The target is a phage tail protein from Sphingobacterium.

Target sequence: MANFLINNQDTVSAYGLHFLKGTYSQLDAMPELKDNGLSIDWASEDGTERYHGEKRFQSITYNLPCAILATSTADYEQKLRALQNFLITAGEFTLDLMGRYRRFKLSYQNMTGFNRIGNNAQFTLVLINDHPTEYFTIPA

Starting minibinder: PEILIEQLKKMLAGYTGKPSQRKKVAAAMGLDYSVSDDPEEAKEDHRVFSTMFRQNIKEQIKAAEAQ

Modelled complex:
Amino acid sequence: MANFLINNQDTVSAYGLHFLKGTYSQLDAMPELKDNGLSIDWASEDGTERYHGEKRFQSITYNLPCAILATSTADYEQKLRALQNFLITAGEFTLDLMGRYRRFKLSYQNMTGFNRIGNNAQFTLVLINDHPTEYFTIPA
Amino acid sequence: PEILIEQLKKMLAGYTGKPSQRKKVAAAMGLDYSVSDDPEEAKEDHRVFSTMFRQNIKEQIKAAEAQ
């Protein structure tokens, strides 16, 4: 059973792409406020008086630890090239967590910490969620 | 020499990928080994580590055979 889909395609079948420890905790992250709004730190009082009106939130950056697994040099190069071409050209895409029926709308920002060992690689995939207050689910 | 090649081949053939064995080989080889407490993530962590370990040994055998 596929754990993750990108644009409805199994990431393992399409790219040899596996998501590692830390991925679920990253995807559970809450957004930061854009602006703290009105607050007053009275010198004569403990704590802060705050206005709790309308709130706006920043985009969320996810740092997803990943690996590409391949069976040959040719397989590795095909899988890496396919992933790179997709990420460069896709714009906003969907990432689905099949075990939790969650959908994220994400865009590519960066790939960091790239390390190849034989026909395999590990790296961090840096993705942006520009919908920080929306909750998307996978259709039944 | 050929003794090293045989030892590496035996290590590869004897690797089962069980948690205790993964921990031992990671410590012995100075490899990072980190597995999630979440069962779904742990399956991927194990698969990736074991695949990379086997590939590393195969590359060492290939290098030793080229000498």
């Amino acid at each position: 059973m596929a754990n993750f889909l990108i644009n409805n395609q199994d990431t393992v079948s399409a790219y040899g792409l596996h998501f590692l420890k830390g991925t679920y905790s990253q995807l559970d992250a809450m957004p930061e406020l854009k602006d703290n709004g009105l607050s007053i730190d009275w010198a004569s009082e403990d704590g802060t008086e705050r206005y709790h009106g309308e709130k706006r939130f920043q985009s969320i950056t996810y740092n997803l630890p990943c690996a590409i697994l391949a069976t040959s040099t040719a397989d590795y190069e095909q899988k890496l090239r396919a992933l790179q071409n997709f990420l460069i050209t896709a714009g906003e895409f969907t990432l689905d967590l099949m075990g939790r029926y969650r959908r994220f709308k994400l865009s590519y920002q960066n790939m960091t910490g790239f390390n190849r060992i034989g026909n395999n690689a590990q790296f961090t995939l840096v993705l942006i969620n520009d919908h920080p207050t929306e909750y998307f689910t996978i259709p039944a | 020499p050929e003794i090293l090649i045989e030892q590496l081949k035996k290590m590869l053939a004897g690797y089962t990928g069980k948690p205790s064995q993964r921990k031992k080989v990671a410590a012995a080889m100075g490899l990072d080994y980190s597995v999630s407490d979440d069962p779904e993530e742990a399956k991927e962590d194990h698969r990736v580590f074991s695949t990379m370990f086997r590939q590393n040994i195969k590359e060492q055998i290939k290098a030793a055979e080229a000498q």

All structures and effects on binding described here are computed predictions, not laboratory measurements.

Round 1. What does E40F+E44K do to the starting binder? Its E40 lies against target Y24 and its E44 against target H18, each forming a hydrogen bond.

Result: The variant scores below the starting design, which remains the incumbent, the best design so far. The model cannot place the variant reliably. Losing the glutamates' hydrogen bonds may be the cause, but the two changes cannot be separated.

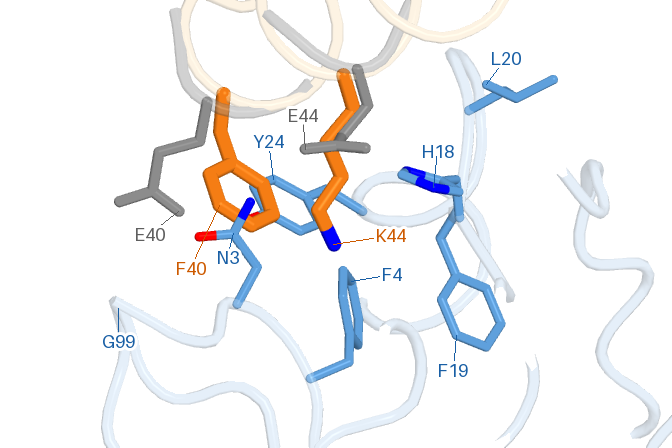
E40F+E44K laid onto the earlier design's pose near target H18 and Y24, with old side chains gray, new ones orange and target residues blue. Only one of the repeated predictions is pictured each time, with dashes for its possible hydrogen bonds; the discussion ignores those that don't recur across predictions.

Round 2. How does E44A+R47Y fare? Both positions are on the binder's third helix, where E44 hydrogen-bonds to target H18 and R47 only grazes it.

Result: This is a better predicted binder and becomes the incumbent. A44 makes little contact, while Y47 rests against target H18 and L69. The aromatic ring plausibly covers this patch better than arginine does.

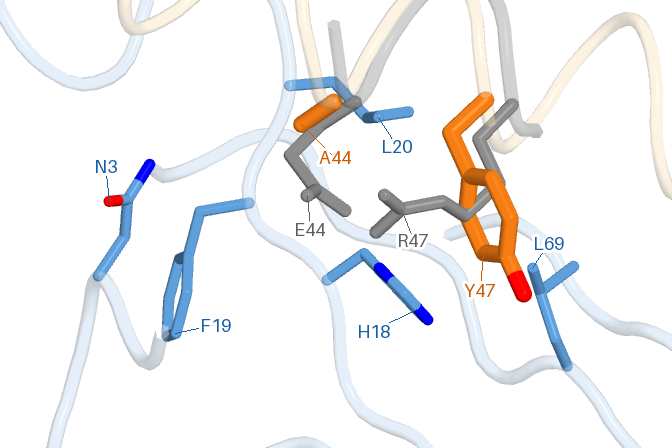
E44A+R47Y beside target H18, F19, L20 and L69.

Round 3. What follows from V35E+D45N? Binder V35, in a loop, brushes target K21. D45, on the third helix, touches target L20 and K21 and hydrogen-bonds to the K21 backbone.

Result: The pair is computed to be strongly unfavorable and is dropped. No dependable binding arrangement emerges, so contacts cannot show which change is responsible.

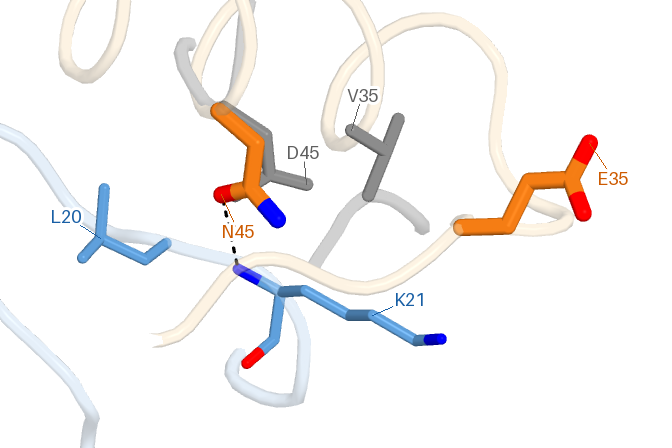
V35E+D45N near target L20 and K21.

Round 4. What about V35E+A44E, which returns glutamate to binder position 44? In the incumbent, V35 skims target K21, and A44 skims target F19 and L20.

Result: By the model, this variant is less likely to bind than the incumbent. E44 hydrogen-bonds to target N3 and H18, but E35 hardly reaches K21, and binder E41 and D45 lose contact with target L20. The new polar bonds may not repay that lost packing.

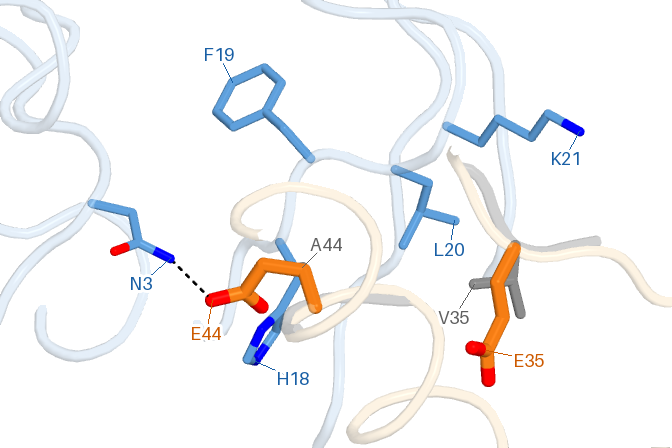
V35E+A44E with target N3, H18, L20 and K21.

Round 5. How does the binder respond to D45E+E59L? Its D45 sits against target L20 and K21 and bonds to the K21 backbone, while E59, farther along the helix, just reaches target G118 and N119.

Result: The variant scores far below the incumbent, and its placement is uncertain. Glutamate keeps the charge but adds a carbon, perhaps too much for a close backbone contact, although E59L could also contribute.

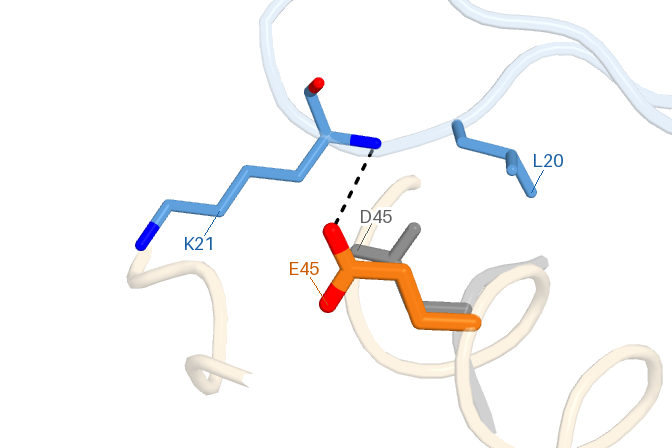
D45E next to target L20 and K21.

Round 6. What does V35E+A44E+D45N bring? Binder V35 and A44 touch the target only lightly, whereas D45 holds the backbone of target K21.

Result: The trio is predicted to diminish binding sharply, and the model finds no convincing complex. It differs from the milder setback of round 4 only by D45N, which suggests that asparagine is costly in this background.

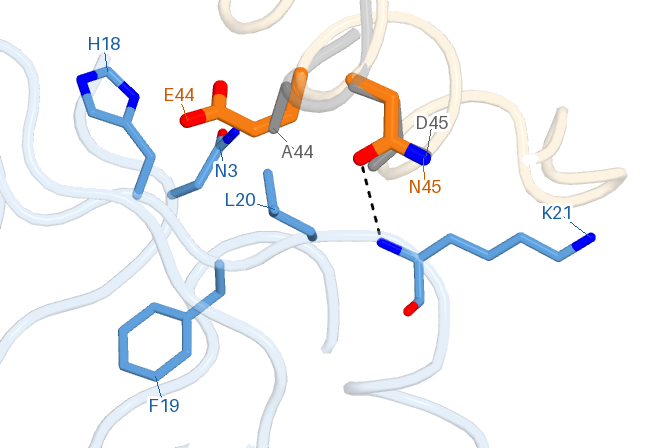
A44E and D45N among target N3, H18, L20 and K21.

Round 7. And V35E+A44E+S50D? Binder V35 and A44 again give up only faint contacts, and S50, on the third helix, has no lasting contact with the target.

Result: This variant scores above the incumbent and replaces it. E44 hydrogen-bonds to target N3 and H18, and D45 loses target L20, much as in round 4. The only sequence difference from that round is S50D, so it earns the credit in this combination. Contacts do not explain why, since D50 does not engage the target either; an effect on the binder's own helix or charge is possible.

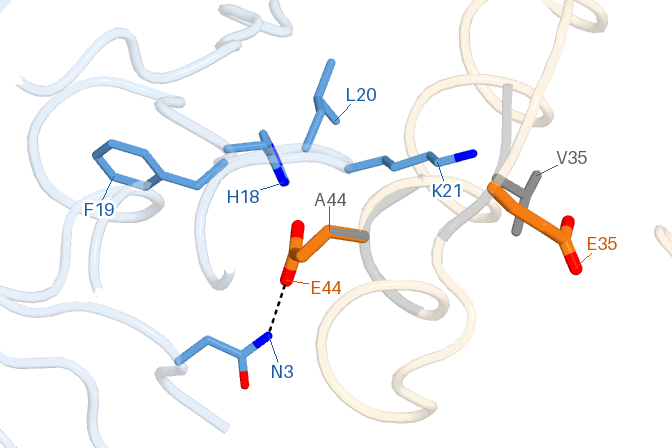
V35E and A44E alongside target N3, H18 and K21.

Round 8. Where does M11Q+D45N lead? M11, on the binder's first helix, makes no steady target contact. D45 touches target K21 and bonds to its backbone.

Result: The variant is a poorer predicted binder and is set aside. N45 keeps the backbone bond and adds contact with target L20. Binder E35 gains a backbone hydrogen bond to K21 and E44 settles against target H18, while V48 loses target A67. These mostly added contacts do not account for the decline.

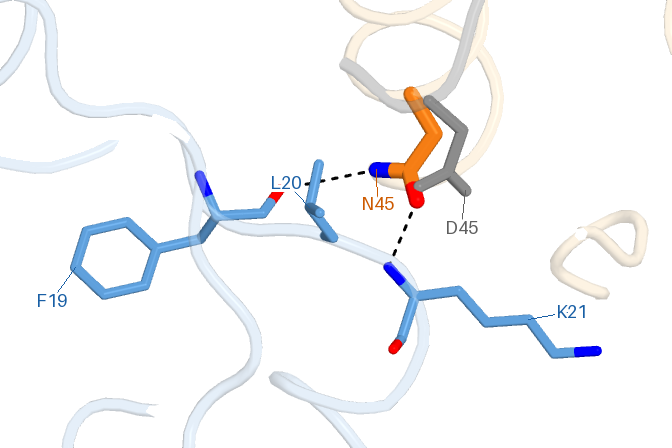
D45N with target F19, L20 and K21.

Round 9. What is the effect of Q21E+D45N? The binder's Q21, on its second helix, has no regular partner on the target, and D45 holds the target's K21 as before.

Result: The changes are computed to be unfavorable, so the incumbent stays. Binder E21 remains out of contact, and the interface shifts just as in round 8. That repetition suggests D45N drives the contact shifts, though it leaves the cause of the decline open.

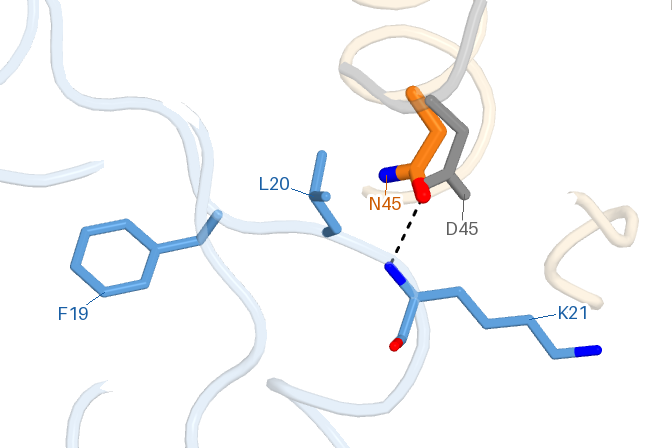
D45N facing target F19, L20 and K21.

Round 10. How does K10Y+E35V+Y47E compare with the incumbent? Binder K10, on the first helix, is outside the interface, E35 grazes target K21, and Y47 covers target H18 and L69.

Result: It scores below the incumbent. Y10 and V35 add no contacts, and E47 keeps H18 but not L69. A charged carboxylate is probably a poorer neighbor for leucine than an aromatic ring, though this round does not isolate that change.

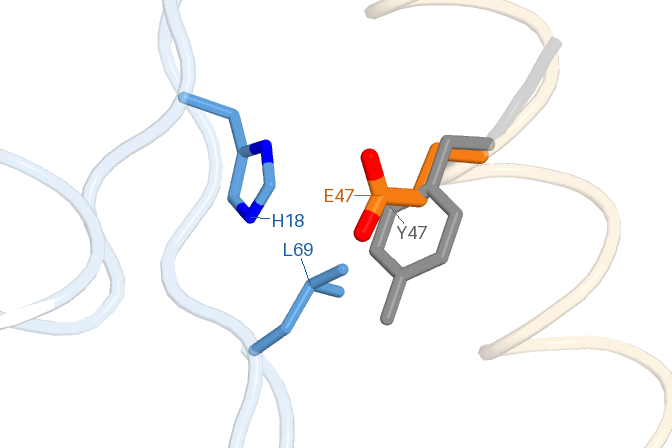
Y47E beside target H18 and L69.

Round 11. What happens with two new aromatic residues, S36Y+Q55F? The binder's loop residue S36 touches target K21. Q55, on the third helix, hydrogen-bonds to target N120 and the backbone of A70.

Result: By the model, binding becomes much less likely, and no trustworthy placement is found. Phenylalanine cannot make glutamine's side-chain hydrogen bonds, and tyrosine may crowd the space that serine occupies. Either could explain the loss.

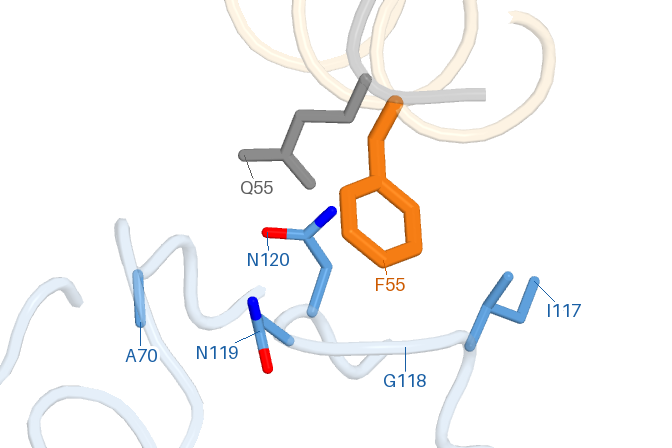
Q55F near target A70, I117 and N120.

Round 12. What comes of E35V+D45N? Both binder residues lie by target K21, with E35 in glancing contact and D45 bonded to its backbone.

Result: This is a far poorer predicted binder than the incumbent. N45 touches K21 without the backbone bond. Binder S34 also loses its hydrogen bond to K21 and V48 loses target A67, although E44 gains packing against target H18. A loosened hold around K21 is the likely cost.

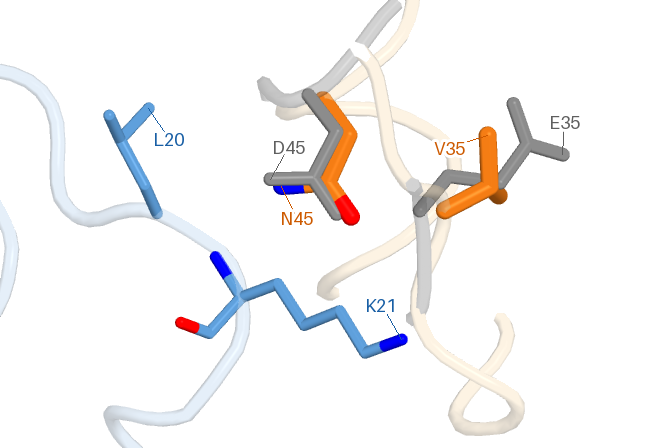
E35V+D45N by target L20 and K21.

Round 13. How does Q21D+Y47E turn out? Binder Q21 stays clear of the target, while Y47 leans on target H18 and L69.

Result: The pair is predicted to diminish binding and is not kept. D21 finds no partner, and E47 again touches only H18. Binder E40 moves from target Y24 toward N3 and G99, E44 picks up target F4, and hydrogen bonds from S34 to target K21 and from E41 to target G22 disappear. Both variants carrying Y47E fall behind, which supports a role for the ring.

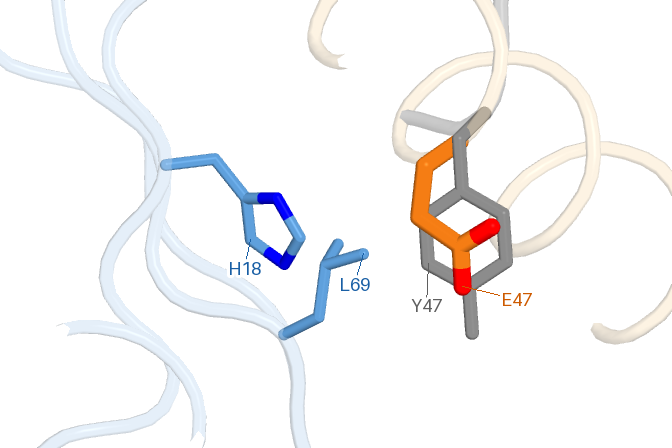
Y47E with target H18 and L69.

Round 14. What does R22L+D45N do? R22, on the binder's second helix, has no persistent target contact, and D45 bonds to the backbone of target K21.

Result: The pair is predicted to boost binding greatly, and the variant becomes the incumbent. N45 keeps the backbone bond and touches target L20 and K21. As in rounds 8 and 9, binder E35 gains a backbone bond to K21, E44 packs against target H18, and V48 loses target A67. This time E44 also loses its bond to target N3, and binder L31 meets target I117.

The contrast with those rounds points toward R22L, though it is never tested alone. Binder L22 makes no steady target contact, so it may act indirectly, perhaps by settling the loop that carries L31.

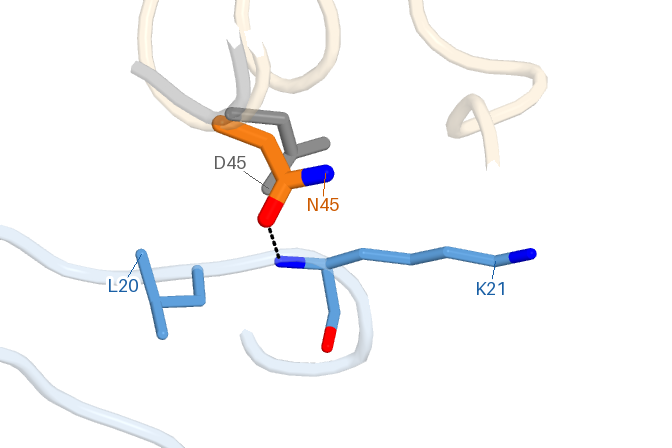
D45N alongside target L20 and K21.

Round 15. What is the outcome of E41F+E44N? Binder E41, on the third helix, touches target L20, K21 and Y24 and hydrogen-bonds to the backbone of G22, T23 and Y24. E44 bonds to and rests on target H18.

Result: The variant scores far below the incumbent. F41 touches target A2, F4, F19, L20, T23 and Y24, while N44 touches target M1 and bonds to H18 and the F19 backbone. Binder N45 loses target L20, and M52 loses target I117. Broad nonpolar contact probably cannot replace E41's backbone bonds, though E44N may share the blame.

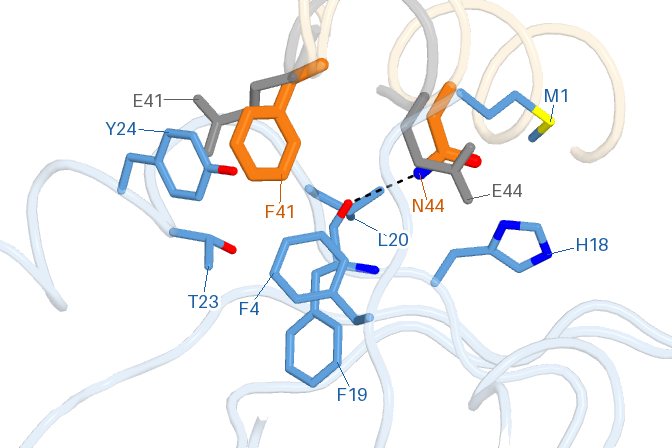
E41F+E44N amid target F4, H18, F19, L20, T23 and Y24.

Round 16. How does the model judge S36A+D38N+F49L? In the binder's loop, S36 touches target K21, and D38 lies against target Y24 and forms a salt bridge with R100. F49, on the third helix, contacts target L20 and Q122.

Result: The set is computed to be highly unfavorable, with no reliable docking position. Each change looks modest, but together they remove a hydroxyl, a paired charge and an aromatic ring, and any of these may matter.

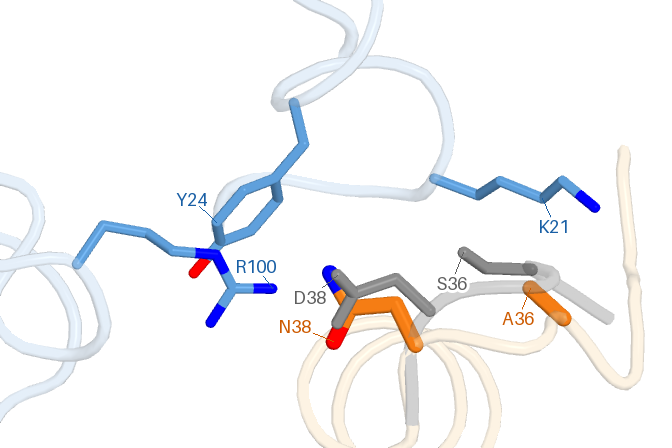
S36A and D38N near target K21, Y24 and R100.

Round 17. What about L31K+E41F? The binder's loop residue L31 rests on target I117, and E41 bonds to the target backbone from G22 to Y24.

Result: This variant is much less likely to bind, by the model, and cannot be positioned with confidence. Lysine plausibly suits the nonpolar I117 poorly, and E41F again removes the carboxylate that holds the backbone. Their separate costs are unknown.

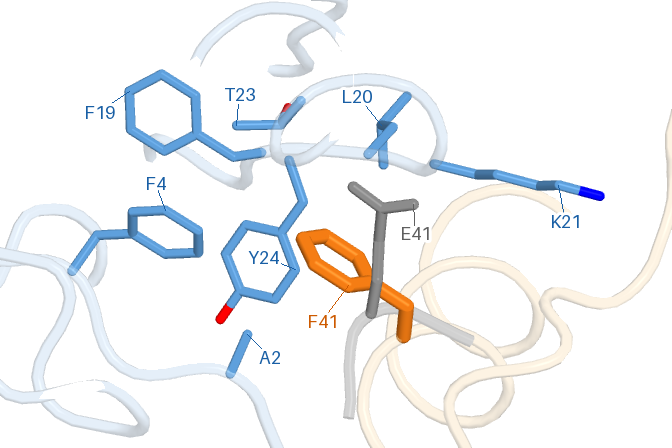
E41F among target F19, L20, K21, T23 and Y24.

The best design overall comes from round 14. It carries R22L+V35E+D45N+R47Y+S50D relative to the start, is a far better predicted binder, and has a confidently modelled interface.

Final sequence: PEILIEQLKKMLAGYTGKPSQLKKVAAAMGLDYSESDDPEEAKENHYVFDTMFRQNIKEQIKAAEAQ

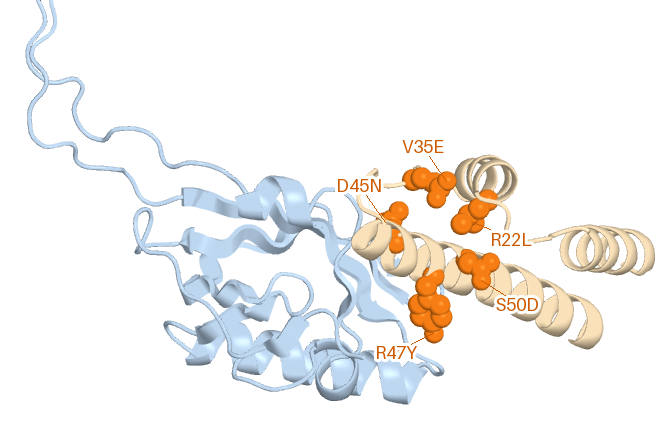
The whole final complex, with the target pale blue, the binder pale orange and side chains that differ from the start as orange spheres.

The predictions favor a binder whose third helix and preceding loop hold the target's L20 to Y24 stretch with polar groups. Glutamate at binder position 41 bonds to the backbone there, D38 pairs with target R100, and E40 bonds to target Y24. Binder S34, E35, S36 and N45 gather around target K21. Position 45 appears to suit a short polar side chain, with the merit of asparagine over aspartate depending on the rest of the sequence. Position 44 is more forgiving: glutamate bonds to target H18, but alanine also appears in an improved design.

Next to this polar region, the predictions favor aromatic and nonpolar side chains. Binder Y47, V48, F49, T51 and M52 cover the surface around target H18, L20 and L69, with L31 and M52 reaching I117 and Q55 adding hydrogen bonds to target A70 and N120. Outside the direct contacts, binder D50 is favored, and probably L22 too.

The changes to avoid, all judged in combination with others, are bulky rings at the binder's polar positions 36, 40, 41 and 55, a longer side chain at 45, glutamate at 47, lysine at 31 or 44, and the joint loss of S36, D38 and F49. Against this target, preserving the hydrogen bonds to its backbone appears to matter more for predicted binding than simply adding contacts.